Engineer: The target is a DUF6894 domain-containing protein from Microvirga, possibly just one domain of it: MPRYFFDTYDGERFFPDEEGQELEDTEAAKREAERALSDMARDGLPDGDQRSFIVSVRAEAGQVVLRAALSLVVEYPSRAQD

The starting binder is a nanobody, numbered sequentially rather than by an antibody scheme: DVQLVESGGGLVQPGGSLRLSCAASGRTDSLAATGWFRQAPGKEREFVVAISRSGRTYDAVSLEGRFTISRDNAKNTVYLQINSLRPEDTAVYYCASRKSSIIVSANIWKRADYWGQGTLVTVSS

Predicted structure:
């Protein structure tokens, strides 16, 4: 099975993946990245009006095969008038 | 095909210390990370701390440095050192292992691949 590496950014800290994991294909790696984004968002409630979570998936040869991001943006339209 | 066995629980006084062990056997080469959970009576199981095979750690923010995780790869064992024990630390402590290399979320650990049976820690005067 191919091995994929999941480098994560939780809006504050970057966590490189030095172990990797074996997954059937890139679609399986995409699903794992999407689950990780959802879990990070649930853990890390936003401190402000913007928060971004990023997962970069690297193949064993080192190339990034996909990146996925989940962003929260809060807007206050009435404040923009003031 | 992976077995996790916790040990080291017991009765301790407030302010005391314990070291818990999680010994892994079987096909342990597939495991990328090990974590600890605890469950107090009547409460949800909560994430404590995790360590990857390479030694990266991720802890619950509220633990205030009282919990230290380490590993001995030669023994396939992960340790949890608990210092300055408080009555609210009374719980059954579980170790869990993941084939996944992603350790940075308490919620992701709810999907752990293997679980131990638990070891009871009781803190009382």
């Amino acid at each position: 099975m191919p091995r994929y590496f999941f480098d994560t950014y939780d809006g504050e800290r970057f966590f490189p993946d030095e172990e990797g994991q074996e997954l059937e294909d890139t679609e399986a790696a995409k699903r794992e990245a999407e689950r990780a984004l959802s879990d990070m968002a649930r853990d890390g409630l936003p401190d402000g009006d913007q928060r971004s979570f990023i997962v970069s998936v690297r193949a064993e040869a080192g190339q990034v095969v996909l990146r996925a991001a989940l962003s929260l943006v809060v807007e206050y339209p009435s404040r923009a008038q003031d | 095909d992976v077995q996790l066995v916790e040990s080291g629980g017991g009765l301790v006084q407030p302010g005391g210390s314990l070291r818990l062990s999680c010994a892994a056997s079987g096909r342990t080469d597939s495991l990328a990370a090990t974590g600890w959970f605890r469950q107090a009576p009547g409460k949800e199981r909560e994430f404590v701390v995790a360590i990857s095979r390479s030694g990266r750690t991720y802890d619950a923010v509220s633990l205030e440095g009282r919990f230290t995780i380490s590993r001995d790869n030669a023994k396939n064992t992960v340790y949890l050192q608990i210092n300055s024990l408080r009555p609210e630390d009374t719980a059954v402590y579980y170790c869990a292992s993941r084939k996944s290399s992603i350790i940075v979320s308490a919620n992701i650990w709810k999907r752990a691949d293997y679980w131990g049976q638990g070891t009871l820690v009781t803190v009382s005067s």

Where do they meet?

Analyst: The binder's CDR2 faces an acidic target loop carrying Asp17, Glu18 and Glu19. Its CDR3 covers the target's Phe6, Thr8 and Phe15 and a helical stretch from Glu32 to Asp43. Every structure and binding effect here is computed, not measured.

Engineer: The first variant pairs Tyr58Trp with Ile108Val. In the target, Tyr58 grazes Arg13 and Asp43, while Ile108 rests against Ala36 and Asp39. What happens?

Analyst: It is predicted to bind better and becomes the running best. Trp58 lies against the target's Arg13 and Phe15, and Val108 keeps Asp39. The broader ring plausibly covers more surface, though neither edit is isolated.

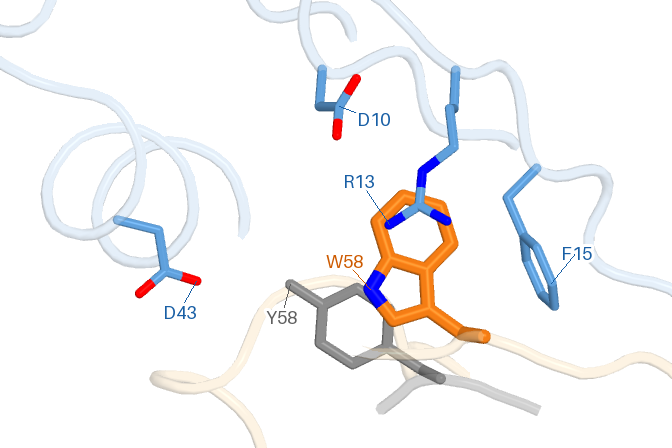
Tyr58Trp near the target's Arg13 and Phe15, with the old side chain gray, the new orange and target residues blue. Throughout, dashed lines are the polar contacts of just the one model drawn; the text follows the consensus of the predictions, so the two can differ.

Engineer: What about Arg53Lys, where arginine forms a salt bridge with the target's Glu19?

Analyst: The score is about level, so Arg53 stays. Lysine touches Glu19 without the bridge, suggesting that this pairing contributes little.

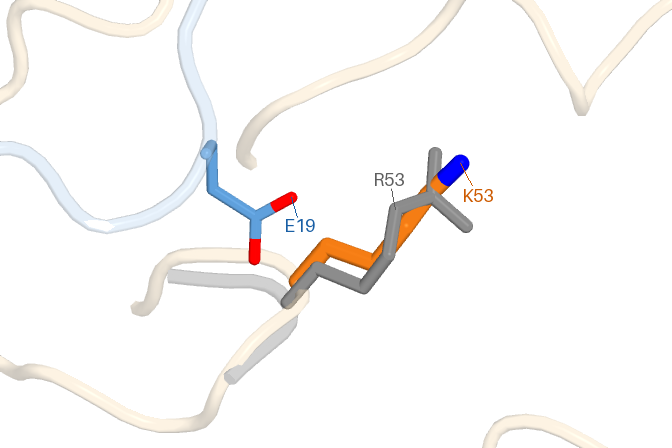
Arg53Lys beside the target's Glu19.

Engineer: And Ser54Asp with Ser101Asp? Ser54 hydrogen-bonds to the target's Glu18 and Glu19, and Ser101 to its Asp17 and Gln21.

Analyst: The pair is expected to be a much weaker binder and is dropped. The model finds no reliable placement. Adding two negative charges beside an acidic loop may cause repulsion, but their shares are unknown.

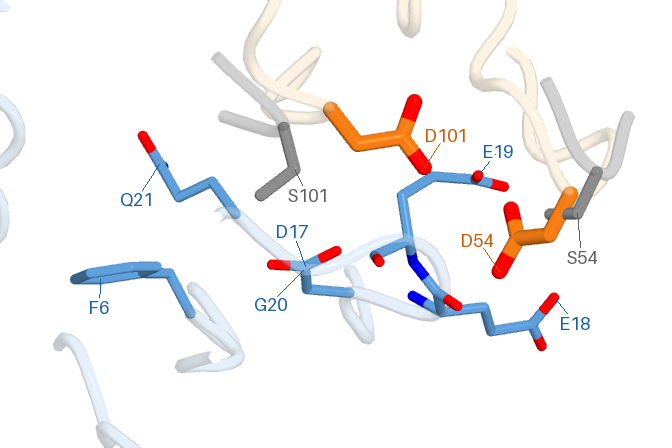
Ser101Asp and Ser54Asp laid onto the earlier pose, near target residues Asp17 to Gln21.

Engineer: Val104 nestles among the target's Thr8, Phe15 and Met40. How does Val104Leu fare?

Analyst: It is far less likely to bind, by the model, and has no dependable pose. Leucine is also hydrophobic but reaches farther, so this space probably has a tight limit on size or shape.

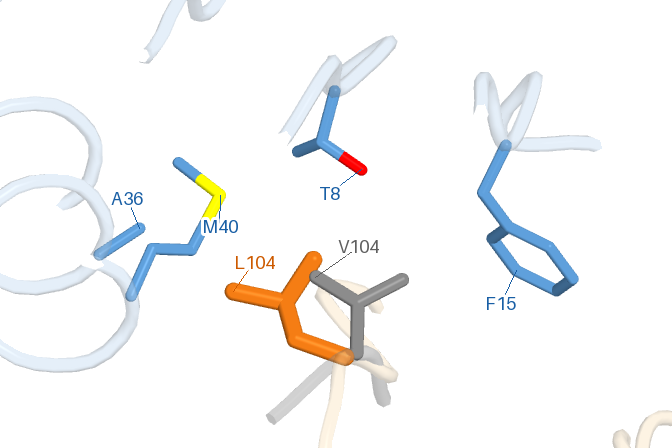
Val104Leu among the target's Thr8, Phe15, Ala36 and Met40.

Engineer: Next come Ser100Val and Ile103Leu. Ser100 hydrogen-bonds to the target's Gln21, and Ile103 leans on its Phe15.

Analyst: The modelled interface deteriorates sharply, leaving the docking uncertain. Valine lacks serine's hydroxyl and leucine branches differently from isoleucine; either could be responsible.

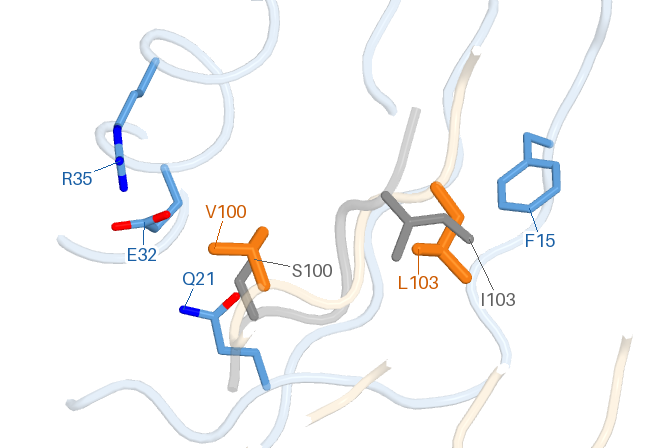
Ser100Val and Ile103Leu near the target's Phe15, Gln21 and Glu32.

Engineer: Consider Asp59Tyr, Ile103Trp, Ser105Asn and Asn107Phe together. On the target, Asp59 forms a salt bridge with Arg13, Ile103 meets Phe15, and Ser105 and Asn107 hydrogen-bond to Asp39 and Asp43.

Analyst: This variant is predicted to bind far worse, and no trustworthy complex emerges. It removes a charge pair and adds three bulky rings, so crowding is plausible, but no single edit can be blamed.

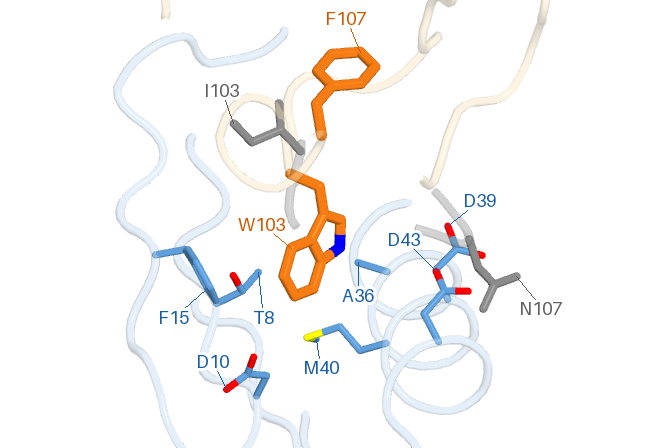
Ile103Trp and Asn107Phe near the target's Phe15, Asp39 and Asp43.

Engineer: What of Arg53Lys, Trp58Leu, Ser100Pro and Ile102Pro? Their original target partners are, respectively, Glu19; Arg13 and Phe15; Gln21; and Phe6 and Ala36.

Analyst: The combination is greatly inferior by the score, without a credible pose. Arg53Lys is neutral alone, which points toward the lost ring or the prolines, whose restricted backbone could distort CDR3.

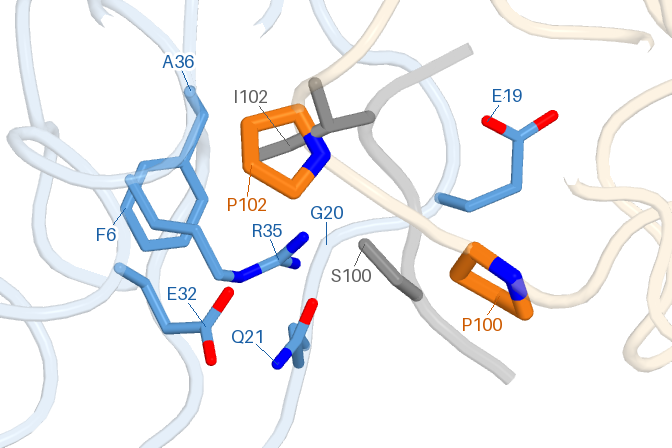
Ile102Pro and Ser100Pro near the target's Phe6, Gln21 and Ala36.

Engineer: The running best still carries just the first two edits. Its Val108 touches the target's Asp39. What does Val108Arg do?

Analyst: It is expected to be a weaker binder, so valine stays. Arginine contacts the target's Met40 and forms no salt bridge with Asp39, while the binder's Trp58 loses the target's Arg13. The long side chain may disturb the seating.

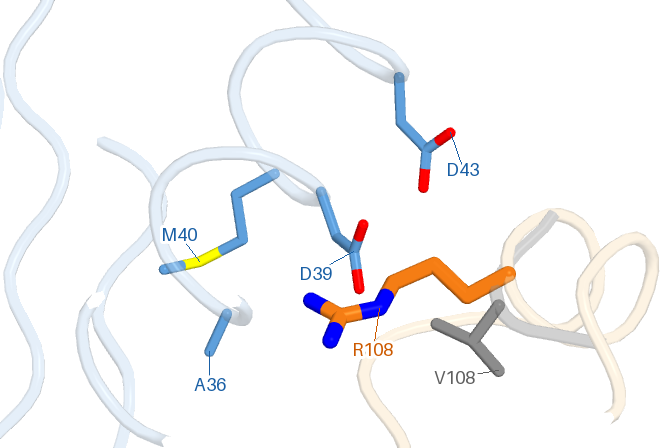
Val108Arg near the target's Asp39 and Met40, with the old binder laid onto the new pose.

Engineer: And Ser105Gly? The serine touches the target's Met40 and hydrogen-bonds to Asp43 and the backbone of Asp39.

Analyst: The modelled interface improves, and Gly105 joins the running best. Glycine merely brushes Asp43, so the contacts don't explain the gain. Perhaps its backbone freedom lets the loop settle more comfortably.

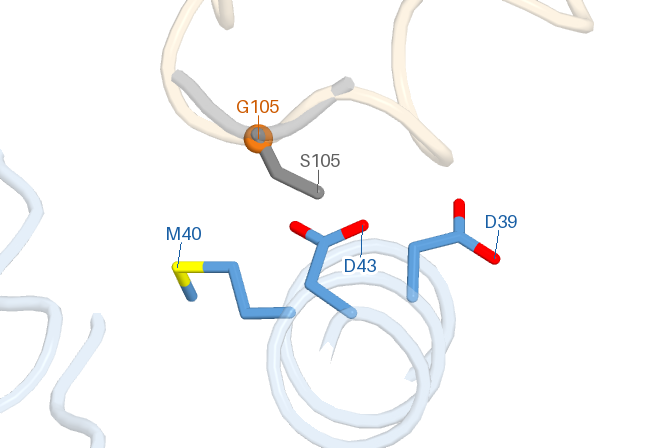
Ser105Gly beside the target's Asp39, Met40 and Asp43.

Engineer: Ser52 sits against the target's Glu19. How about Ser52Thr?

Analyst: It is more likely to bind, by the model, and is carried forward. Threonine hydrogen-bonds to Glu19 and also reaches the target's Phe15. Its extra methyl probably adds nonpolar contact while the hydroxyl serves the acid.

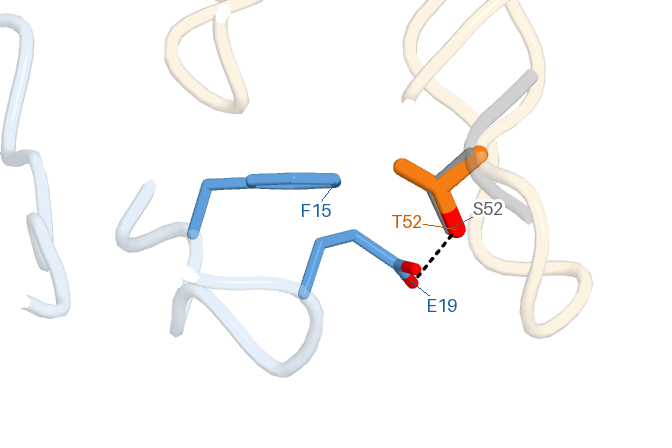
Ser52Thr with the target's Phe15 and Glu19.

Engineer: What follows from Val108Pro, at the residue touching the target's Asp39?

Analyst: Binding is predicted to be much worse, and the edit is discarded. Proline makes no consistent contact, the pose moves, and the binder's Thr52 and Arg56 leave the target's Phe15. Its ring may force an unsuitable backbone shape.

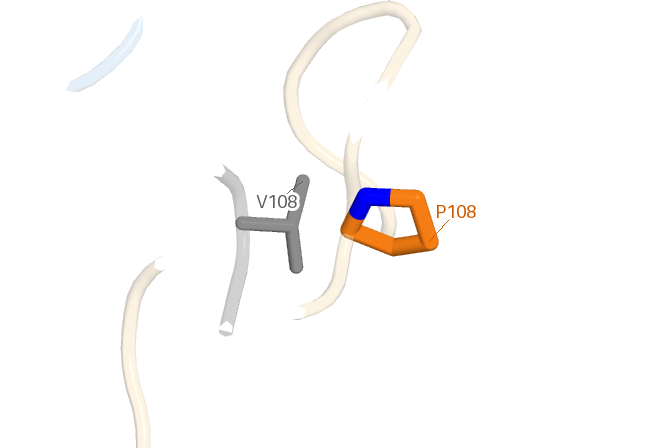
Val108Pro, with the old binder laid onto the new pose and no target residue close enough to draw.

Engineer: Now Ser54Asp alone, replacing the serine that hydrogen-bonds to the target's Glu18 and Glu19?

Analyst: Predicted binding is essentially unchanged, and Ser54 remains. Aspartate touches both glutamates and keeps the backbone hydrogen bond to Glu19 despite their like charges. That casts suspicion on Ser101Asp in the earlier pair, although the surrounding binder now differs.

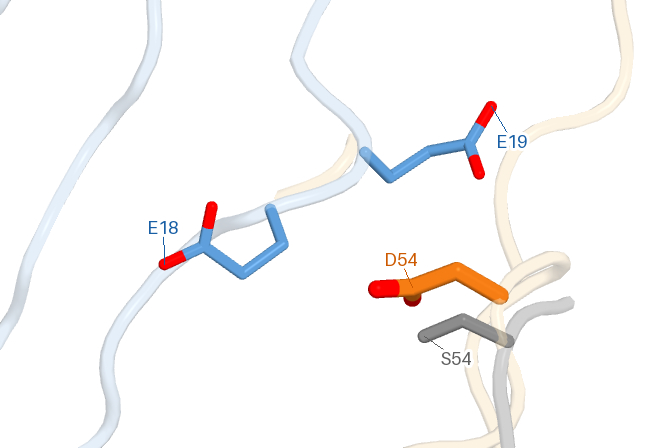
Ser54Asp beside the target's Glu18 and Glu19.

Engineer: And Arg53Lys on this running best, where arginine only skims the target's Glu19?

Analyst: The two are comparable by the score, so arginine stays. Lysine's contact is equally faint, suggesting that either basic residue serves at this edge.

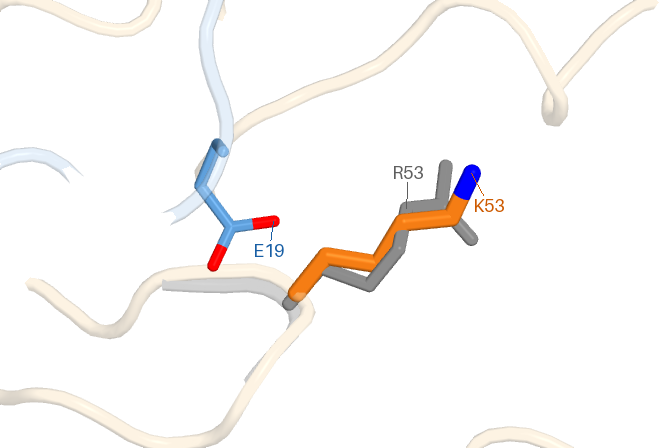
Arg53Lys near the target's Glu19.

Engineer: Take Arg53Phe, Ser54Asp, Arg56Tyr and Ile102Gln. Arg53 and Ser54 face the target's glutamates, Arg56 touches Phe15 and Pro16 and pairs with Glu18, and Ile102 contacts Phe6, Glu32 and Ala36.

Analyst: This is expected to be a far weaker binder and is set aside. It docks differently: Phe53 has no lasting partner, Asp54 and Tyr56 meet the target's Arg13, and Gln102 hydrogen-bonds to Thr8 and the backbones of Phe6 and Phe15. Losing a hydrophobic anchor at 102 could contribute, though that edit isn't isolated.

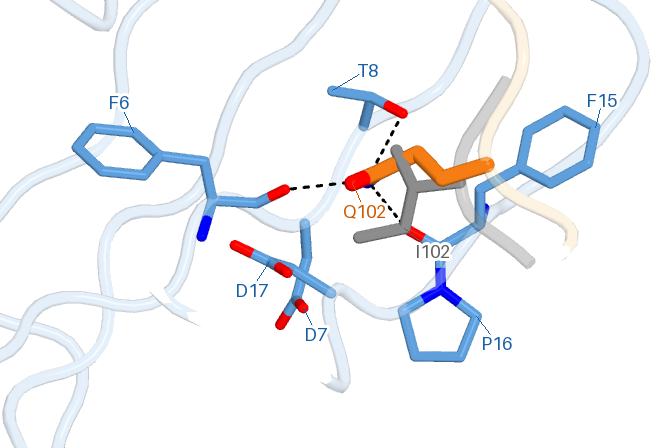
Ile102Gln near the target's Phe6, Thr8 and Phe15, with the old binder laid onto the new pose.

Engineer: What about Thr52Ser, Asp59Glu, Ile103Val and Arg111Lys? In the target, Thr52 and Ile103 touch Phe15, while Asp59 and Arg111 form salt bridges with Arg13 and Asp39, respectively.

Analyst: The variant is inferior by the score and isn't kept. Ser52 holds Glu19 but loses Phe15, and the other three lose stable target contact. Even conservative swaps alter reach and geometry, which these contacts appear to depend on.

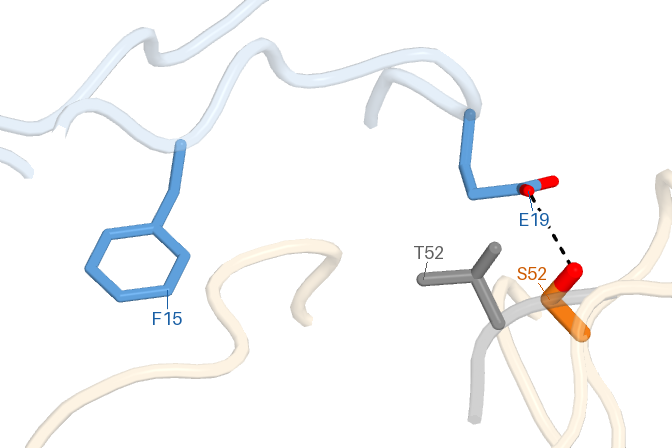
Thr52Ser beside the target's Phe15 and Glu19.

Engineer: How does Ile103Thr do by itself, given isoleucine's contact with the target's Phe15?

Analyst: It is less likely to bind, by the model, so Ile103 stays. Threonine scarcely reaches the ring; being shorter and more polar, it probably covers Phe15 less well.

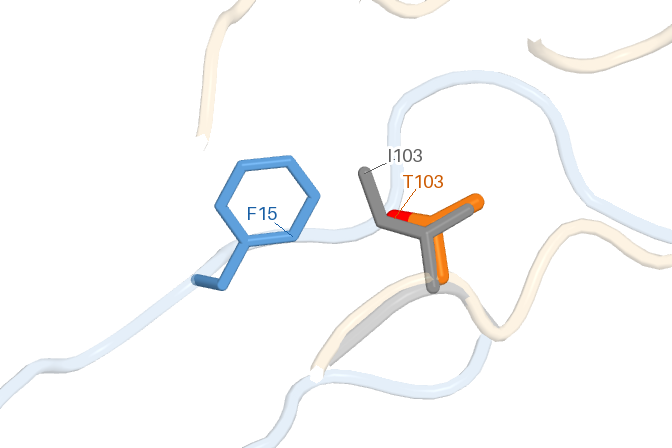
Ile103Thr next to the target's Phe15.

Engineer: Next are Arg56His, Ile102Tyr, Ile103Leu and Val108Thr. On the target side, Arg56 pairs with Glu18, Ile102 touches Phe6, Glu32 and Ala36, Ile103 meets Phe15, and Val108 meets Asp39.

Analyst: The modelled interface deteriorates, and none is kept. The pose shifts, with His56 and Thr108 disengaged. Tyr102 trades Phe6 for a hydrogen bond to Asp39, and Leu103 keeps Phe15 while its backbone bonds to Thr8. The new bonds apparently don't offset the losses.

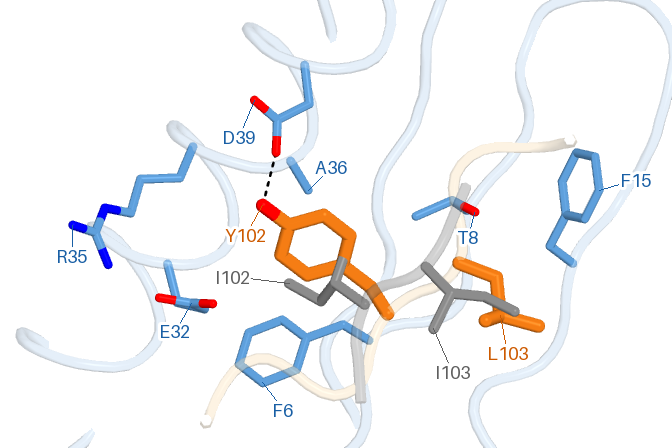
Ile102Tyr and Ile103Leu near the target's Phe6, Phe15, Ala36 and Asp39.

Engineer: And Arg53Lys, Ser54Asp, Arg56Ser and Asn107Arg? The first three original residues face the target's Phe15-to-Glu19 loop, while Asn107 touches its Asp39 and hydrogen-bonds to Arg42 and Asp43.

Analyst: This variant is expected to be a stronger binder and becomes the running best. Arg107 forms a salt bridge with the target's Asp39 and keeps the backbone bond to Asp43, despite the nearby positive Arg42. Ser56 retains Phe15, though Thr52 loses its contacts. The edits at 53 and 54 are neutral individually, so the new bridge is a plausible cause, but Arg56Ser or the combination could matter too.

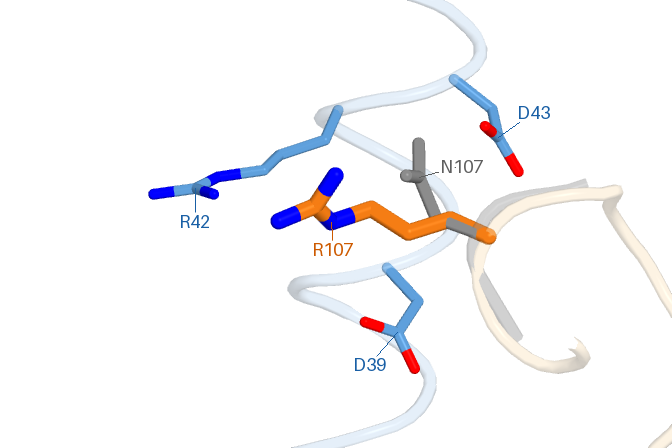
Asn107Arg with the target's Asp39, Arg42 and Asp43.

Engineer: Trp58 now lies against the target's Asp10, Arg13 and Phe15. What does Trp58Gln do?

Analyst: It is predicted to bind far worse, so tryptophan stays. Glutamine retains only a glancing contact with Arg13, which suggests that the broad aromatic face matters here.

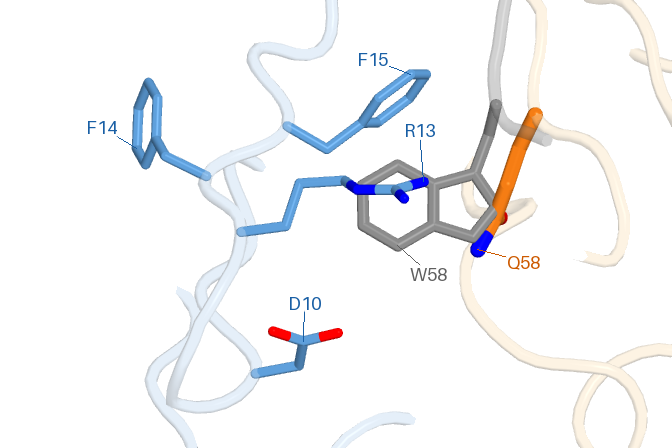
Trp58Gln near the target's Asp10, Arg13 and Phe15.

Engineer: Which design is best overall?

Analyst: The one carrying Ser52Thr, Arg53Lys, Ser54Asp, Arg56Ser, Tyr58Trp, Ser105Gly, Asn107Arg and Ile108Val. It is predicted to bind far better than the start, with a confidently modelled interface: DVQLVESGGGLVQPGGSLRLSCAASGRTDSLAATGWFRQAPGKEREFVVAITKDGSTWDAVSLEGRFTISRDNAKNTVYLQINSLRPEDTAVYYCASRKSSIIVGARVWKRADYWGQGTLVTVSS

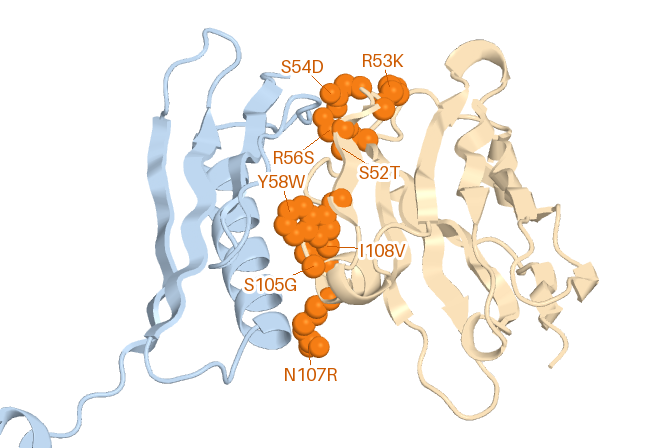
The final complex, with the target pale blue, the binder pale orange and side chains that differ from the start as orange spheres.

Engineer: So what does this target want from a binder?

Analyst: The predictions favor well-fitted hydrophobic cover around the target's Phe15: a broad aromatic Trp58, isoleucine at binder position 103 and a compact Val104, which also meets the target's Thr8 and Met40. Beside them, the binder's Ile102 covers the target's Phe6 and Ala36.

Around that core, the favored design pairs its Asp59 with the target's Arg13, and its Arg107 and Arg111 with the target's Asp39. Its small Ser100 and Ser101 hydrogen-bond to the target's Gln21 and Asp17. Evidence for these residues and Ile102 comes only from contacts and combined edits. Glycine is preferred to serine at binder position 105, and threonine to serine at 52, although Thr52's contacts don't persist. Position 53 accepts arginine or lysine, and 54 serine or aspartate.

The predictions disfavor leucine at 104, threonine at 103, glutamine at 58, and arginine or proline at 108, where valine serves. More tentatively, they argue against prolines at 100 and 102 and an acid at 101 facing the target's acidic loop.